Side-chain swaps in a minibinder against a Providencia lipoprotein

The target is a YbaY family lipoprotein from Providencia, or possibly one domain of it.

Target sequence: MSYFTHTPAYNINGNIYSHSYDIPENSTITLSLTSIQQNENNAKSNLDYSFKTKSAGRSIAFTVALPEEFQSKRYTLGMSARIEKDGELIMMSNKLSPIPENMSEVVLLL

Starting minibinder: DWFYREARKYSPVVQKILERMYELYEEGKFREIVRYLQENVDDPRDGDKAHRVFRRYIEERRRRQ

All structures and binding effects described here are computed, and none has been measured.

The first variant is M21Y+F30P, and predicted affinity falls. In the starting design, binder M21 in helix 2 only grazes target M92, while F30 in helix 3 rests against target E84 and L89. The variant has no reliably modelled binding position. Proline may disturb the helix as well as remove the aromatic ring, but its effect cannot be separated from that of the tyrosine.

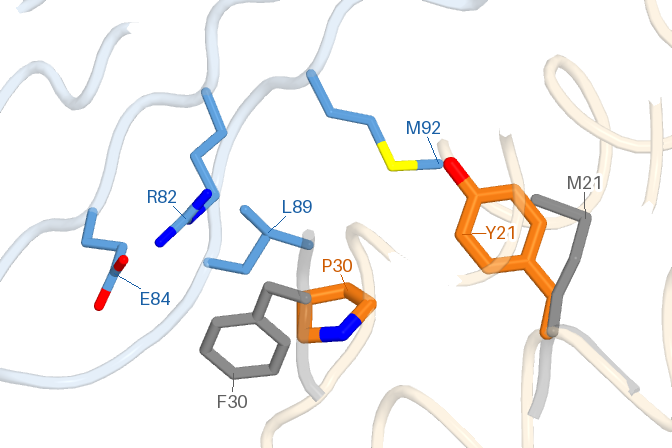
M21Y+F30P overlaid on the earlier pose near target R82, E84, L89 and M92, with old side chains gray, new ones orange and target residues blue. The close-ups each come from a single predicted structure, whose polar contacts are dashed; a bond that most other predictions lack is treated as absent in the text.

F30Q alone is expected to hurt. The ring that covered target L89 becomes a polar amide, and the binder no longer finds a convincing placement. This single swap suggests that nonpolar contact with the L89 strand helps seat helix 3.

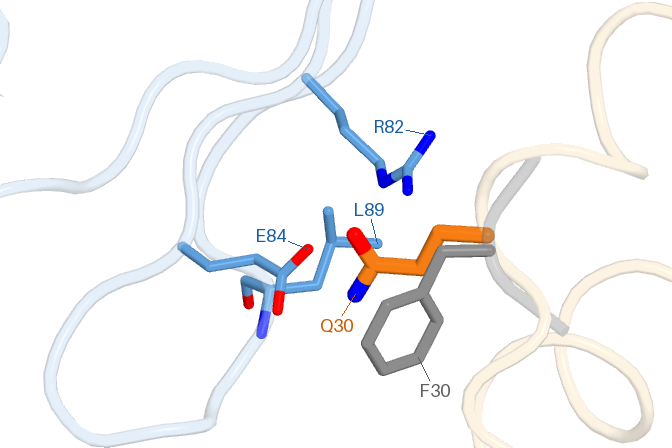
F30Q overlaid on the earlier pose, with target R82, E84 and L89.

With F30Q+L37M, predicted binding is reduced. Binder L37, farther along helix 3, originally lies against target N94, but the uncertain pose leaves the contacts of methionine unknown. It evidently does not make up for F30Q.

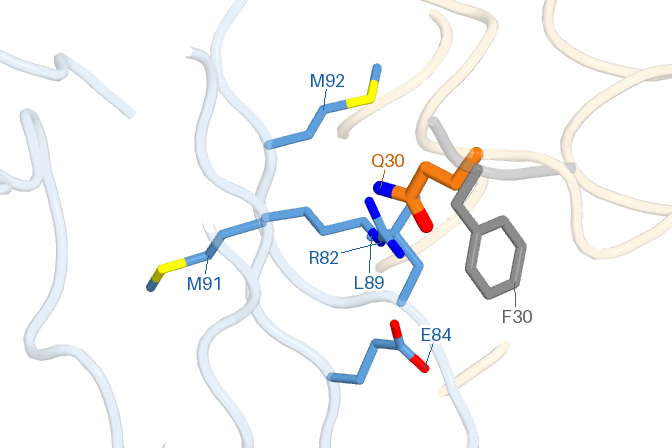
F30Q overlaid on the earlier pose, with target R82, E84, L89, M91 and M92.

F30R+R31Y is predicted to destabilize the complex, and no dependable pose emerges. The original R31 touches target N46 and forms a salt bridge with target D48, although it also sits near the like-charged R82. Tyrosine cannot keep that bridge, and arginine at 30 would bring charge to a leucine contact. Either could contribute.

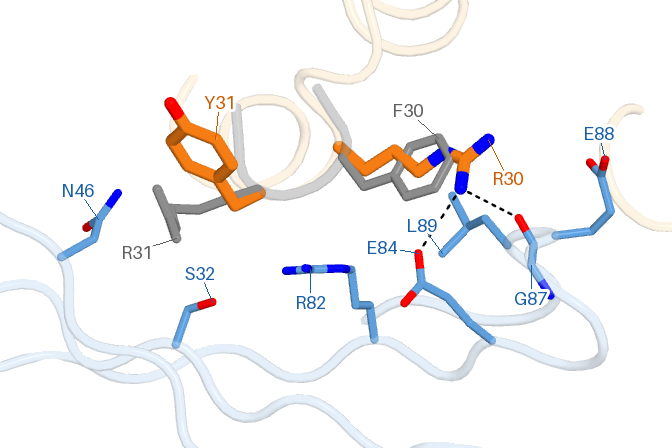
F30R+R31Y with target S32, N46, R82, E84, G87, E88 and L89.

For F30M+E59D, predicted affinity falls. Binder E59 in helix 4 has only brushed target Y21, and methionine keeps position 30 nonpolar, yet the placement is again unresolved. Hydrophobicity alone may be insufficient at 30, though the shorter acid at 59 could share the blame.

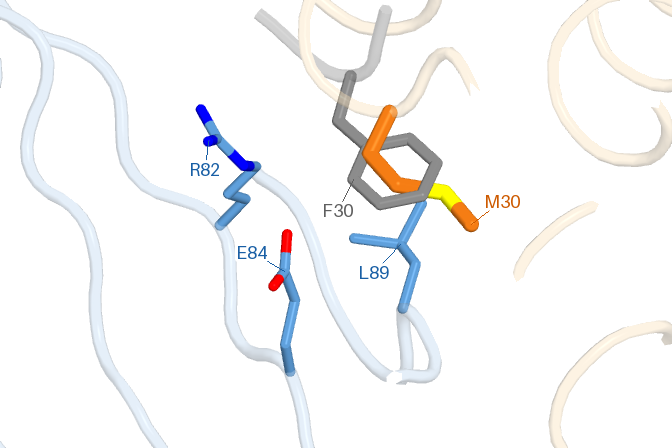
F30M with target R82, E84 and L89.

I58T leaves predicted binding essentially unchanged. In helix 4, isoleucine lies against target L89 and I90. Threonine gives up L89, keeps I90 and hydrogen-bonds to its backbone, plausibly an even trade. Elsewhere, binder Q38 loses its hydrogen bond to the backbone of target L96. The starting design remains the running best.

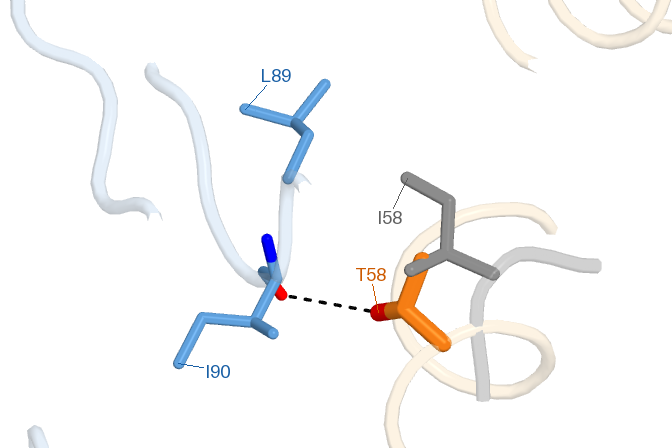
I58T with target L89 and I90.

V34T is expected to make little difference. This helix 3 valine skims target S80 and S93, and the similarly sized threonine adds only a light touch on M92. Its hydroxyl gains no hydrogen bond, and the Q38 bond is again absent. The swap is not kept.

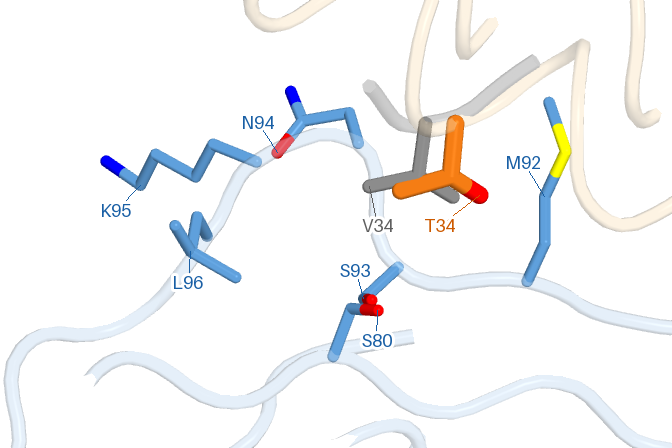
V34T with target S80, M92, S93, N94, K95 and L96.

With R62K, predicted affinity holds about steady. Arginine in helix 4 leans on target I90, whereas the shorter lysine scarcely reaches it, and the Q38 bond disappears here too. Neither interaction seems decisive, and R62 stays.

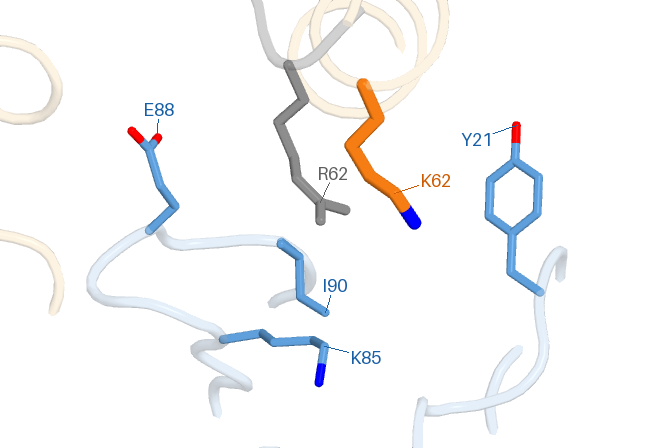
R62K with target Y21, K85, E88 and I90.

L37K raises predicted affinity greatly. Leucine merely rests against N94 in a target loop, while lysine hydrogen-bonds to both its side chain and its backbone. A long, flexible donor appears to suit this polar site. Binder V34 also settles against target L96, and R31 is no longer close to target R82. Although Q38 and H51 lose their bonds to the target backbone, this variant becomes the running best.

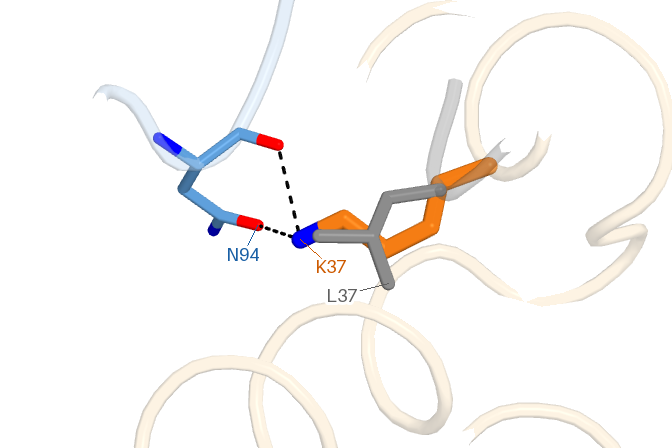
L37K with target N94.

On that background, F30Q+F54D is expected to hurt severely. Binder F30 now contacts target R82, E84 and L89, and F54 in helix 4 covers target M92. With both rings replaced by polar groups, no credible pose remains. F30Q was unfavorable by itself, and an acid against methionine probably adds to the cost.

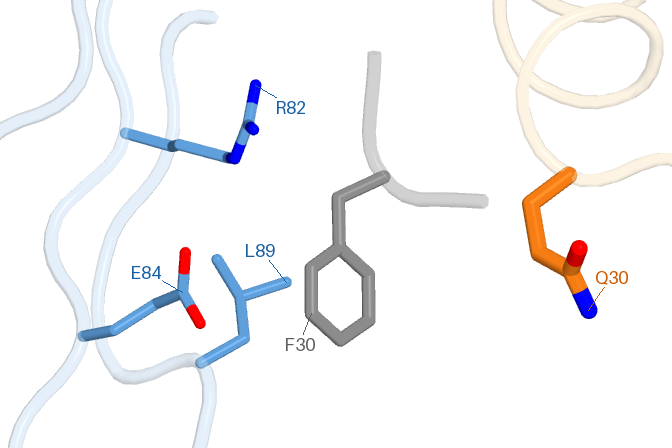
F30Q overlaid on the earlier pose, with target R82, E84 and L89.

R35E+I58L improves predicted binding. In helix 3, R35 makes only glancing contacts, including with the positively charged target K44. Glutamate forms a salt bridge with that lysine, and binder E39 gains one too. L58 preserves the contacts with target L89 and I90. Binder R31 exchanges its bridge to target D48 for a hydrogen bond to N46, while E59 loses a bond to target Y21. Charge matching is a plausible explanation, but neither swap is isolated. Both enter the running best.

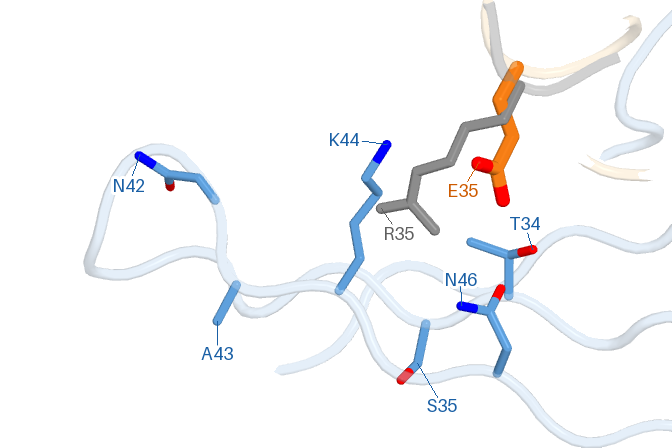
R35E with target T34, S35, N42, A43, K44 and N46.

H51F+R61M, both in helix 4, is predicted to destabilize the complex. Phenylalanine keeps the histidine's contacts with target M92 and N94 and adds S93, but methionine forfeits the salt bridge from R61 to target E88. Binder K37 and D48 each lose hydrogen bonding to N94, and V34 leaves target S80. The extra nonpolar contact apparently does not repay these losses.

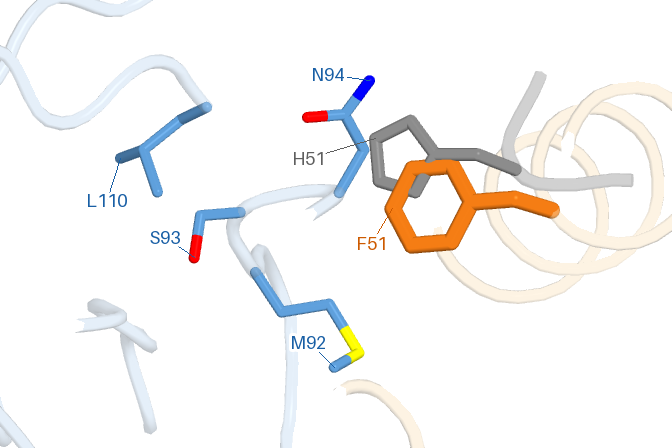
H51F with target M92, S93, N94 and L110.

Predicted affinity falls with D48E+H51M. Binder D48 in helix 4 hydrogen-bonds to target N94 and pairs with K95, whereas the longer glutamate holds no lasting contact. M51 still touches M92 and N94, and binder R55 gains contacts with both and a bond to the backbone of target L110. However, K37 again loses a bond to N94, and V34 leaves S80. The polar network at this loop seems sensitive to geometry.

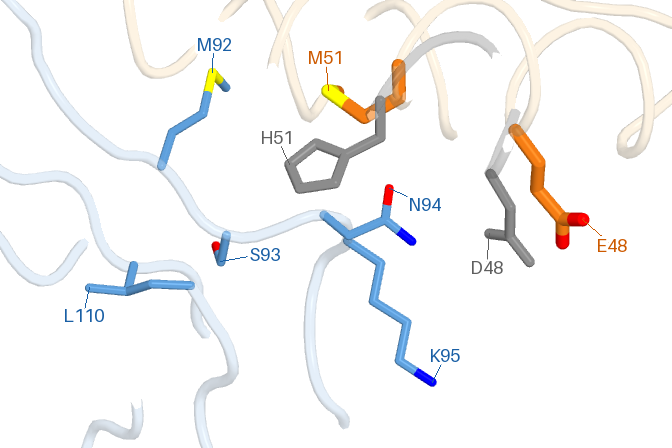
D48E+H51M with target M92, S93, N94, K95 and L110.

For E39N+R55S, predicted binding is about the same. Position 39 in helix 3 trades its salt bridge with target K44 for contact and a hydrogen bond with N42. In helix 4, R55 touches and hydrogen-bonds to target H19, while serine makes no persistent contact. Binder R31 also loses its bond to target N46. These interactions appear replaceable or minor, and the running best is retained.

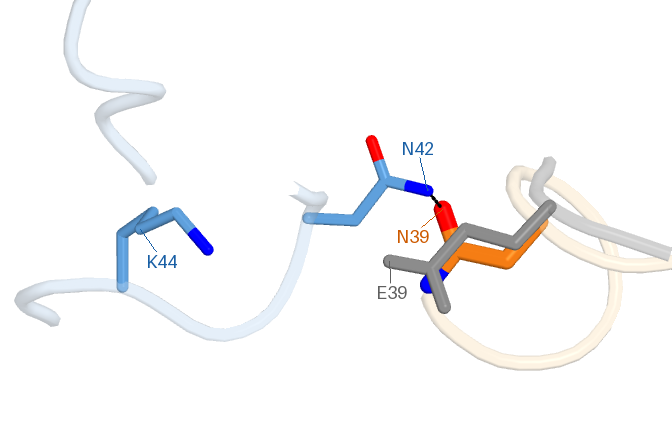
E39N with target N42 and K44.

F30V+R55E is expected to help. Valine keeps contact with target R82 and L89, drops E84 and reaches M92, so an aromatic ring is not essential here. In place of the arginine's contacts with H19, E55 hydrogen-bonds to target S20 and lies against Y21. Binder V34 also gains contact with target S93. A compact nonpolar group at 30 and a new loop anchor may both contribute, and the pair joins the running best.

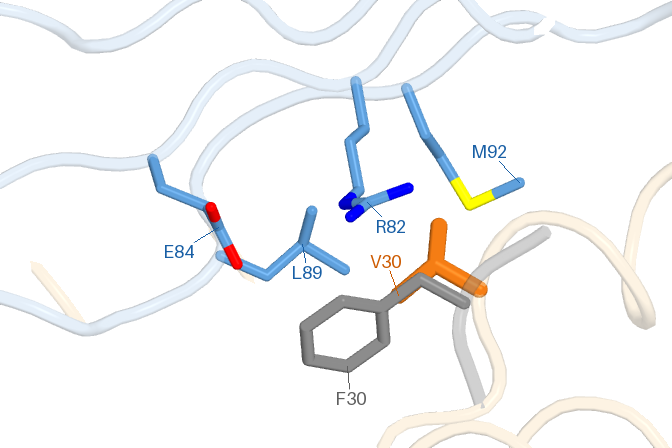
F30V with target R82, E84, L89 and M92.

With E55F, predicted affinity falls sharply. Phenylalanine cannot reproduce the glutamate's hydrogen bond to target S20, and the binder's placement becomes uncertain. Since arginine and serine were tolerated earlier without that bond, the bulky nonpolar ring itself may be the problem. The swap is discarded.

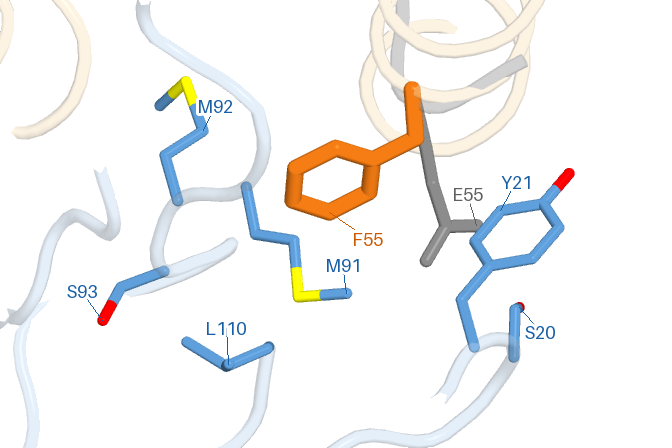
E55F overlaid on the earlier pose, with target S20, Y21, M91, M92, S93 and L110.

The best design overall carries F30V+R35E+L37K+R55E+I58L. Its predicted binding is far better than that of the start, and its interface is modelled with confidence.

Final minibinder: DWFYREARKYSPVVQKILERMYELYEEGKVREIVEYKQENVDDPRDGDKAHRVFERYLEERRRRQ

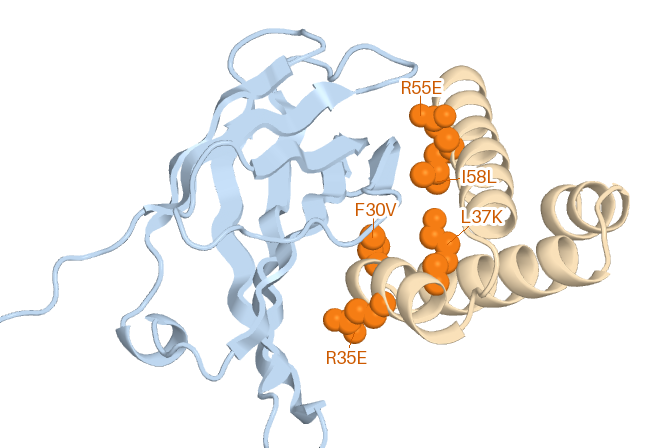
The final complex, with the target pale blue, the binder pale orange and side chains that differ from the start as orange spheres.

The predictions favor nonpolar coverage of the target strand bearing L89, I90 and M92, supplied by binder Y25, V30, I33, F54 and L58, with V34 against the adjoining loop. Position 30 accommodates phenylalanine or valine, while 58 also tolerates threonine. At target N94 and K95, the favored partners are polar: lysine at binder 37, the clearest single gain, and a short aspartate at 48, with H51 alongside.

At the edges, the models favor acidic side chains near target K44, although E39 rather than E35 holds the salt bridge in the final model, and glutamate at 55 facing target S20 and Y21. They argue against glutamine at 30 and phenylalanine at 55. Evidence from paired swaps also cautions against proline, arginine or methionine at 30, an acid at 54, and changes around 48 and 51 that loosen the hydrogen bonding to target N94.